Scientist: The target is TTC28 from Bugula neritina, possibly just one domain of it: MSWVMCITTWVNTARHWNTTQNIATSCKHIGVVYHKMGEYGKALEYQKKSLNMKLAVYGTEARHASIAASYNTIGLVYDNMGEYGKALEYHTKSLEMYLAVYGTEATHADIAASYNNIVAVKGRSEDL

The starting minibinder is: SKKKEMLKDYLREMIKNIKSNLKEFKEEGKMGLYSKEEVKEAEKQSKAHIKMIKEVLKDVEND

Modelled complex:
């Protein structure tokens, strides 16, 4: 199933019109477009715009898997830019958010992925 | 290139989905599920949303 179809499914299942969330989702996907173009600065800009819109919708103290996913994506962009300190910071924020949402005893794919991303970034930074 | 055309097609599909969702929202408004003011705001926001994606489409085209 293509990621385009996944986006369409998410939009179509939302009964309440929430334009800020829809724009936040589009900004996330625009960030992916720029990432694939190798335009990492613009990719980061749109990913942070998406995050800021989610924080405006949910509140800056909210605990949400969607916010954790944004932190993870920003970490991936910084990793590709060679900014390993910032990548680690954002992957740590992502892990902490997922643990807050799912619980520290939970076995969840998102928690496992966060750990793997942290290990990978630390490995890359130590190889420099 | 094939990659550039794929990215443009993806952006066009995003625009298509926004238009489709707005059309559905407007039809629900005609059934009384939403006020006239809510429908007008949805149209304004959808137009601004589409404009943003069209500017990205220009960037992909010009790259």
């Amino acid at each position: 199933m293509s990621w385009v179809m996944c986006i369409t499914t998410w939009v179509n299942t939302a009964r309440h019109w929430n334009t800020t969330q829809n724009i936040a989702t589009s900004c996330k996907h625009i960030g992916v477009v720029y990432h694939k173009m190798g335009e990492y600065g613009k990719a980061l800009e749109y990913q942070k715009k998406s995050l800021n819109m989610k924080l405006a919708v949910y509140g800056t103290e909210a605990r949400h898997a969607s916010i954790a996913a944004s932190y993870n994506t920003i970490g991936l962009v910084y990793d590709n830019m060679g900014e390993y300190g910032k990548a680690l910071e954002y992957h740590t924020k992502s892990l902490e958010m997922y643990l807050a949402v799912y619980g520290t005893e939970a076995t969840h794919a998102d928690i496992a992925a966060s750990y793997n991303n942290i290990v990978a970034v630390k490995g890359r930074s130590e190889d420099l | 290139s094939k990659k550039k055309e794929m990215l443009k097609d993806y952006l066009r599909e995003m625009i298509k989905n926004i238009k489709s969702n707005l059309k559905e929202f407007k039809e629900e408004g005609k059934m009384g599920l939403y006020s006239k003011e809510e429908v007008k705001e949805a149209e304004k926001q959808s137009k601004a949303h589409i404009k943003m994606i069209k500017e990205v489409l220009k960037d992909v085209e010009n790259d």

Colleague: All structures and effects here come from computer prediction, so real binding may differ.

Scientist: With Leu7Glu+Gln45Phe+Val56Ile, would the binder be expected to hold the target more firmly?

Colleague: No, far less firmly. In the starting binder, Leu7 on the first helix rests against the target's Val33 and Lys36. On the second helix, Gln45 meets the target's Thr19, and Val56 its Ile30 and Tyr34. The mutant has no reliable pose. A charge beside greasy Val33 could be costly, as could added bulk at the other sites.

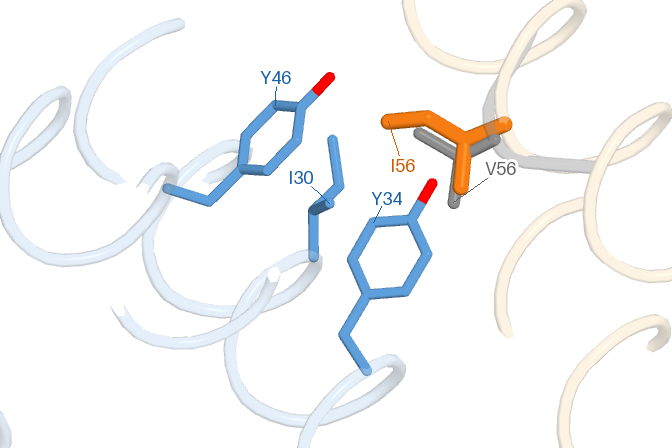
Val56Ile, overlaid on the earlier pose, near the target's Ile30, Tyr34 and Tyr46, with the old side chain gray, the new one orange and target residues blue. In every panel, a dashed line is a polar contact in that particular model; the text counts only contacts that most of the models share.

Scientist: Is binding predicted to be better with Glu13Arg+Phe25His+Val56Leu?

Colleague: No, much worse, and the binder cannot be placed with confidence. Its Glu13 and Phe25 have no lasting target contact to lose. Leucine may fit poorly where the smaller Val56 sits, though the other mutations could matter too.

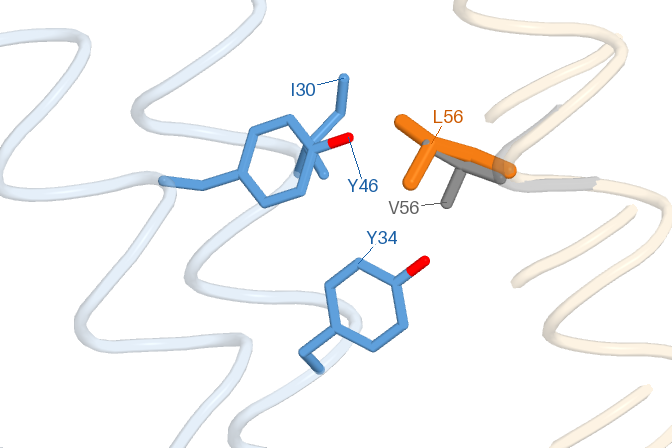
Val56Leu, overlaid on the earlier pose, near the target's Ile30, Tyr34 and Tyr46.

Scientist: Could Lys3Trp+Phe25Ile+Gln45Ser give a tighter predicted hold?

Colleague: No, a far looser one. The binder's Lys3 lies against the target's Lys36 and hydrogen bonds to its backbone, while serine may be too short to replace Gln45 against the target's Thr19. Without a trustworthy pose, the cause stays open.

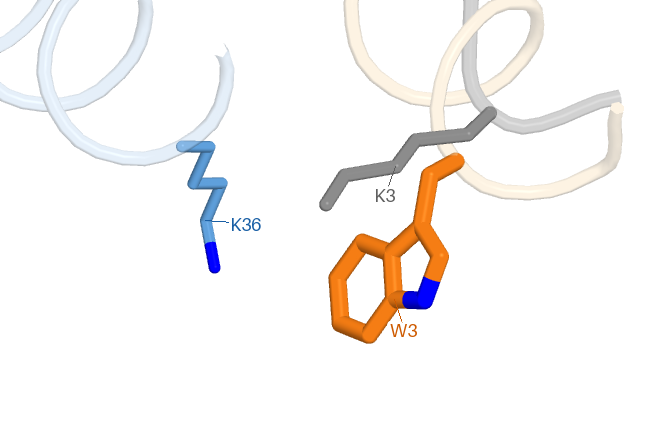
Lys3Trp beside the target's Lys36.

Scientist: Does Tyr10Met+Asn21Tyr+Ser46Asp gain or lose predicted affinity?

Colleague: It loses affinity. The binder's Tyr10, on the first helix, hydrogen bonds to the target's His29 and touches both it and Val33; methionine keeps only the packing on His29. Tyr21 finds no steady partner. The binder gains a salt bridge from Asp46 and packing from Phe25, both to the target's Arg15, but these apparently don't compensate.

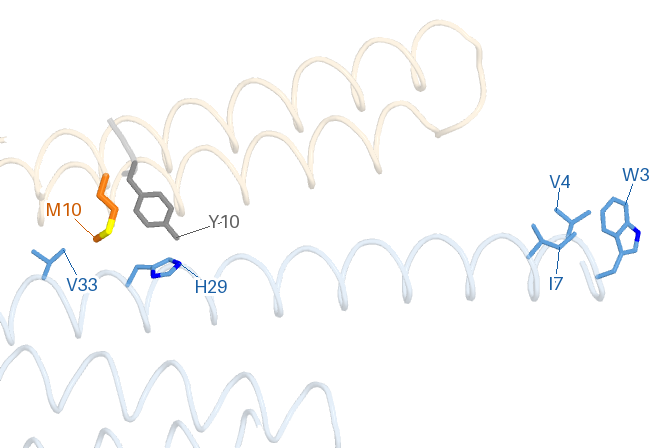
Tyr10Met with the target's Trp3, Val4, Ile7, His29 and Val33.

Scientist: Might Tyr10Leu+Asp63Met be expected to bind more poorly?

Colleague: No, it should bind better, and it becomes the best design so far. The binder's terminal Asp63 touches the target's Met37 but sits near the like-charged Glu39. Methionine removes that side-chain charge and spreads over the target's Tyr34, Met37 and Glu39, while the binder's Leu7 also reaches Met37. Leu10 merely grazes the target's Val33, so the hydrogen bond to His29 is dispensable here. Met63 seems the likelier source of the gain, though it isn't isolated.

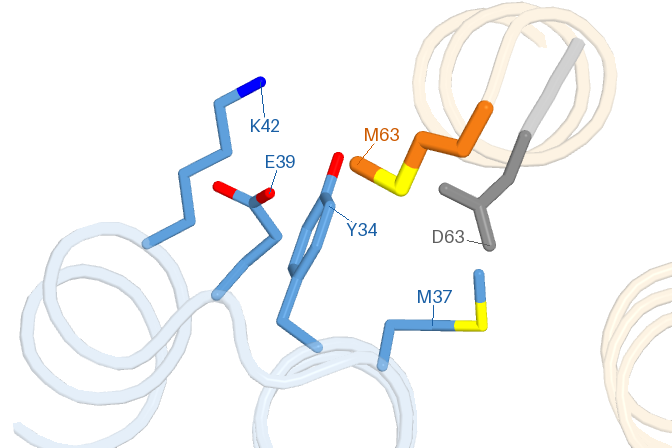
Asp63Met with the target's Tyr34, Met37, Glu39 and Lys42.

Scientist: Going by the prediction, would you keep Lys44Ala+Ile53His or drop it?

Colleague: Drop it; binding suffers badly, and no dependable pose emerges. On the binder's second helix, Lys44 has no steady target contact, and Ile53 only brushes the target's Ser26 and Ile30. A polar ring may be unwelcome in that tight, partly greasy spot.

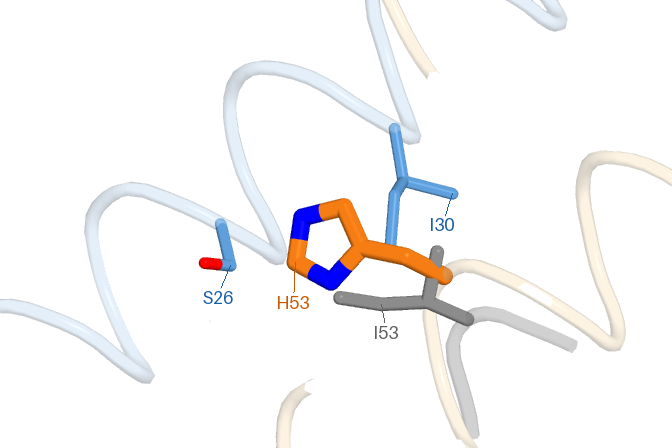
Ile53His near the target's Ser26 and Ile30.

Scientist: Would Leu7Ala+Lys16Arg+Lys30Ala make the modelled grip firmer?

Colleague: Yes, firmer, so this is now the best design so far, carrying Leu10 and Met63 along. Where Leu7 covers the target's Val33, Lys36 and Met37, alanine touches only Val33. The pose shifts, and the binder's Lys3 loses its hydrogen bond and packing with Lys36. Binder positions 16 and 30 make no steady target contact before or after. The contacts don't explain this gain.

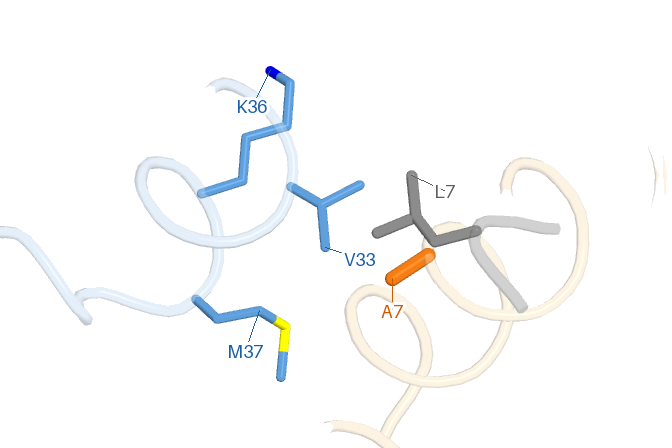
Leu7Ala with the target's Val33, Lys36 and Met37.

Scientist: Does the binder do better in the prediction with Lys3Glu+Lys4Val+Tyr34Leu?

Colleague: No, about the same, so it isn't carried forward. Binder positions 3 and 4 only skim the target either way, and its loop residue 34 trades a faint touch on the target's Trp10 for one on Arg15. In a shifted pose, the binder's Phe25 packs against Arg15 and its Glu28 forms a salt bridge there, but its Gln45 loses a hydrogen bond to the target's Thr19. These changes may cancel.

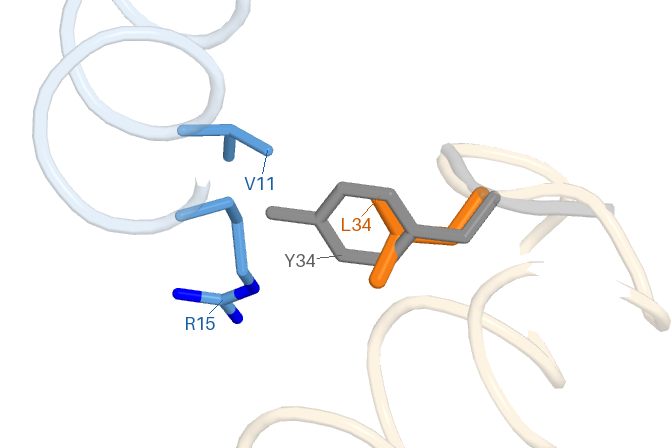
Tyr34Leu near the target's Val11 and Arg15, with the old binder overlaid on the new pose.

Scientist: Could His49Gln+Ile53His tighten the computed hold?

Colleague: No, it becomes much looser. The binder's His49, in the middle of the second helix, packs against the target's Asn22, Ile23 and Ser26 and hydrogen bonds to Ser26. Glutamine keeps that bond and adds one to Asn22's backbone, but stops packing on Ser26. His53 presses on the target's Ser26 and Ile30. Despite some new packing elsewhere, the binder's Met14 leaves Ser26 and its Met52 leaves the target's Cys27, suggesting that His53 disturbs their fit.

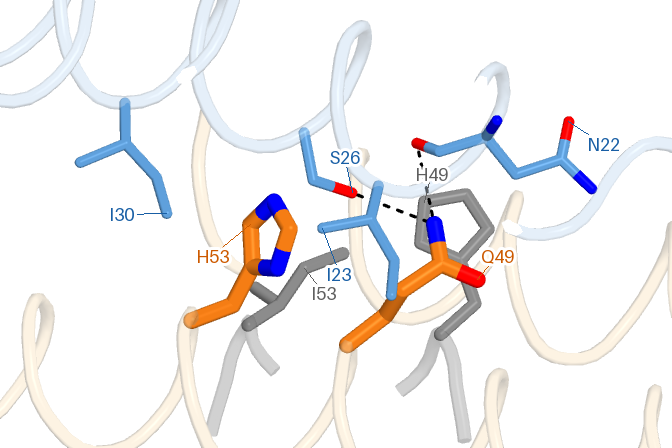
His49Gln+Ile53His with the target's Asn22, Ile23, Ser26 and Ile30.

Scientist: What about Glu27Ala+His49Gln: is affinity expected to rise or fall?

Colleague: It falls. Binder position 27 has no steady target contact in either form. Gln49 makes the same two hydrogen bonds but loses all of histidine's packing, and the binder's Gln45 loses its bond to the target's Thr19. The flat ring probably fills this site better than a flexible amide.

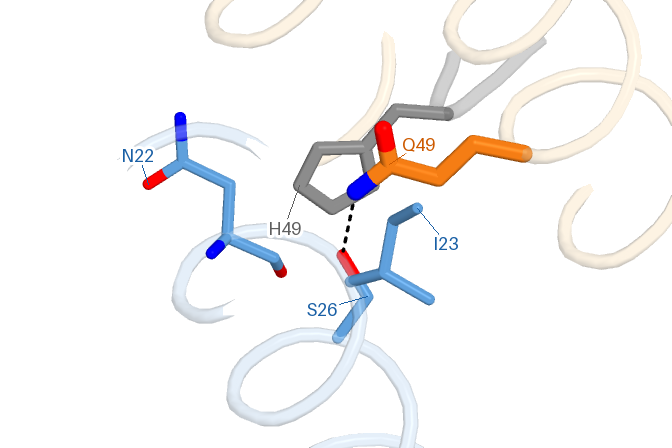
His49Gln with the target's Asn22, Ile23 and Ser26.

Scientist: Should we expect poorer binding from Tyr34Ile+Val56Leu?

Colleague: Yes, far poorer. The binder adopts a different pose, and its loop residue 34 loses its light touch on the target's Trp10. Leu56 sits on the target's Val33 and Tyr34, whereas valine sits on Ile30 and Tyr34. Each mutant enlarging Val56 has fared very badly in the predictions, which suggests limited room, although each has other mutations too.

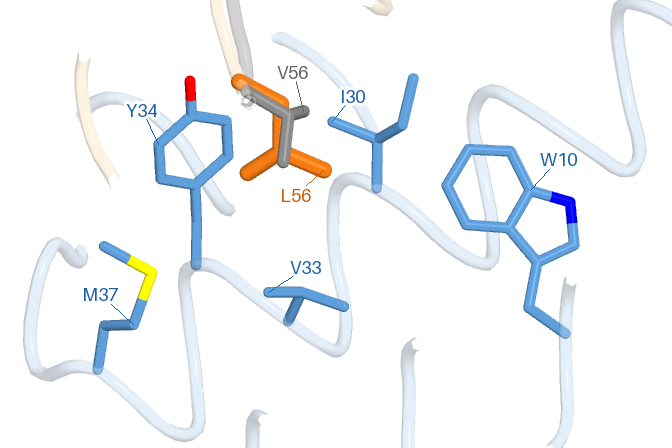
Val56Leu with the target's Trp10, Ile30, Val33, Tyr34 and Met37, with the old binder overlaid on the new pose.

Scientist: Would you keep or drop Met14Leu+Leu33Gln+Tyr34Arg?

Colleague: Either way; predicted binding hardly shifts, and the best design so far stands. On the first helix, Met14 reaches the target's Ser26 and His29, while leucine reaches only His29. In the binder's loop, Gln33 makes no steady contact and Arg34 just brushes the target's Arg15. The binder's Lys3 regains its bond to the target's Lys36 backbone and packs against Met37, perhaps offsetting the loss.

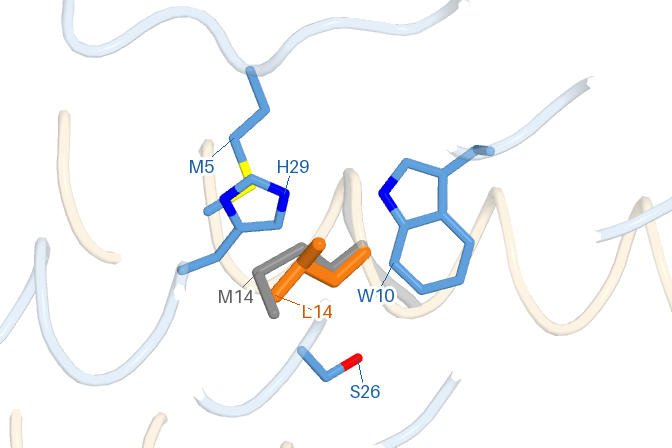
Met14Leu with the target's Met5, Trp10, Ser26 and His29, with the old binder overlaid on the new pose.

Scientist: With Lys19Arg+His49Gln+Ile53His, would the predicted hold be firmer?

Colleague: No, less firm. Binder position 19 stays out of steady contact. The pose shifts, and Gln49 keeps its two hydrogen bonds but packs only against the target's Asn22. As His53 settles on Ser26 and Ile30, the binder's two methionines again lose the target's Ser26 and Cys27. Extra contacts from the first helix don't appear to make up for that.

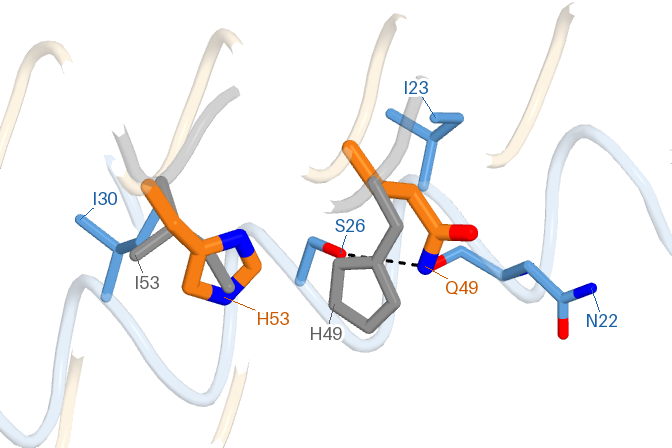
His49Gln+Ile53His near the target's Asn22, Ile23, Ser26 and Ile30.

Scientist: Is Tyr34His+His49Gln+Ile53His predicted to bind better?

Colleague: No, worse. The binder's His34 now lies against the target's Arg15, but Gln49 and His53 sit as in the previous mutant, with the same methionine contacts missing. A contact from the loop seems unable to repair the middle of the interface.

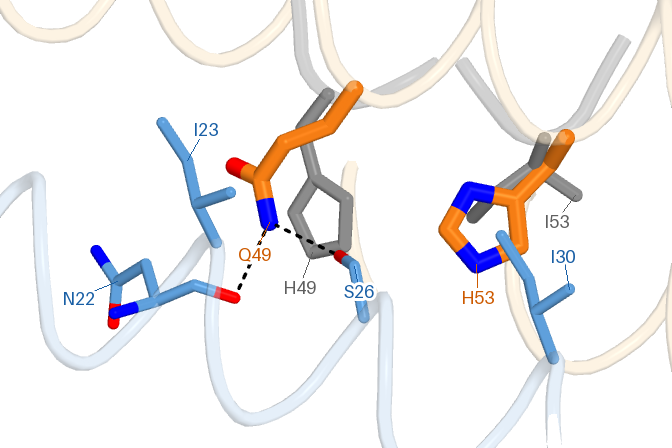
His49Gln+Ile53His alongside the target's Asn22, Ile23, Ser26 and Ile30.

Scientist: Could Glu38Lys+Asp59Trp give a tighter hold in the model?

Colleague: No, a looser one. Near the end of the second helix, Asp59 packs against and hydrogen bonds to the target's Tyr34, and forms a salt bridge with its Lys42. Tryptophan gives up both polar links to cover the target's Tyr34, Met37 and Glu39. The pose shifts and the binder's Met63 loses Tyr34 and Glu39, so the ring may simply take over surface already in use. Binder position 38 has no steady contact either way.

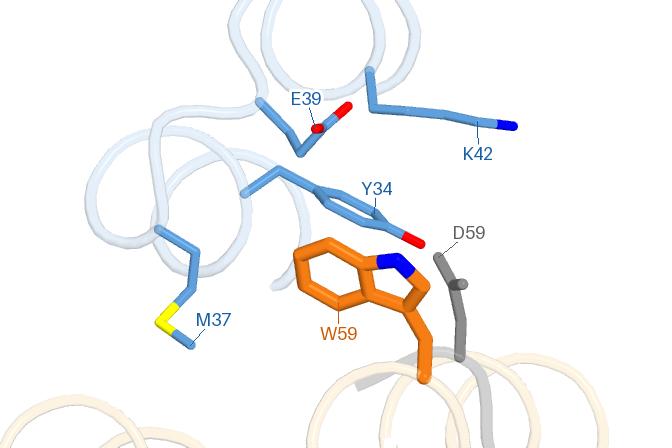
Asp59Trp with the target's Tyr34, Met37, Glu39 and Lys42.

Scientist: Does Lys44Ala+His49Gln+Ile53His gain or lose computed affinity?

Colleague: It loses affinity. Ala44, like the lysine, has no steady target contact. In a shifted pose, Gln49 no longer packs against the target's Ile23 or Ser26, His53 leans on Ser26 and Ile30, and the binder's Met14 and Met52 lose Ser26 and Cys27. That recurring pattern points to the glutamine and histidine pair as the likely problem.

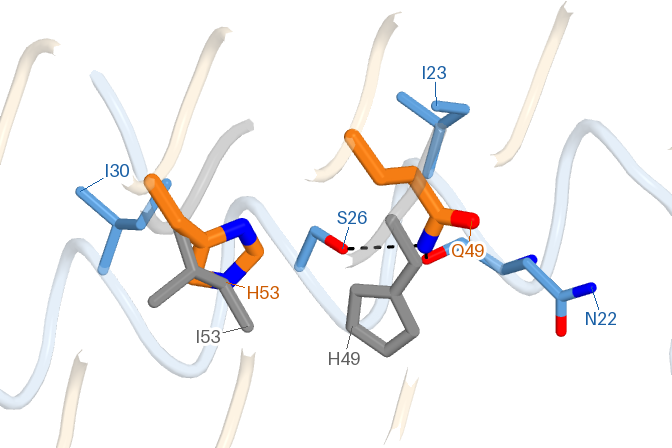
His49Gln+Ile53His shown with the target's Asn22, Ile23, Ser26 and Ile30.

Scientist: Which design comes out best overall?

Colleague: The one with Leu7Ala+Tyr10Leu+Lys16Arg+Lys30Ala+Asp63Met, which has a confidently modelled interface and is predicted to bind better than the start: SKKKEMAKDLLREMIRNIKSNLKEFKEEGAMGLYSKEEVKEAEKQSKAHIKMIKEVLKDVENM

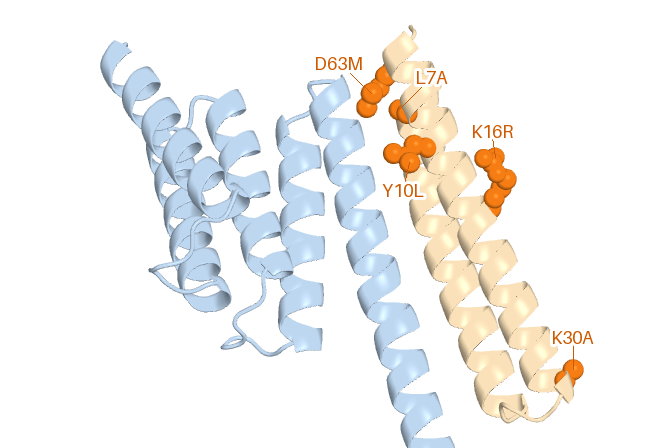
The whole final complex, with the target pale blue, the binder pale orange and side chains that differ from the start as orange spheres.

Scientist: So what does this target want from a binder?

Colleague: The predictions favor a second helix that carries most of the interface. That means polar Gln45 bonding to the target's Thr19, a His49 ring against its Asn22, Ile23 and Ser26, and greasy Met52 on its Cys27. Further along, compact Val56 fits the target's Ile30 and Tyr34, acidic Asp59 pairs with its Tyr34 and Lys42, and uncharged Met63 covers its Tyr34, Met37 and Glu39. On the first helix, small Ala7 suffices against the target's Val33, and Met14 meets its Ser26 and His29, with leucine apparently tolerated.

In the binder, the predictions argue against glutamine at 49, histidine at 53, larger side chains at 56, tryptophan at 59 and an acid at 63. Since these mutations all come in groups, each preference is an inference.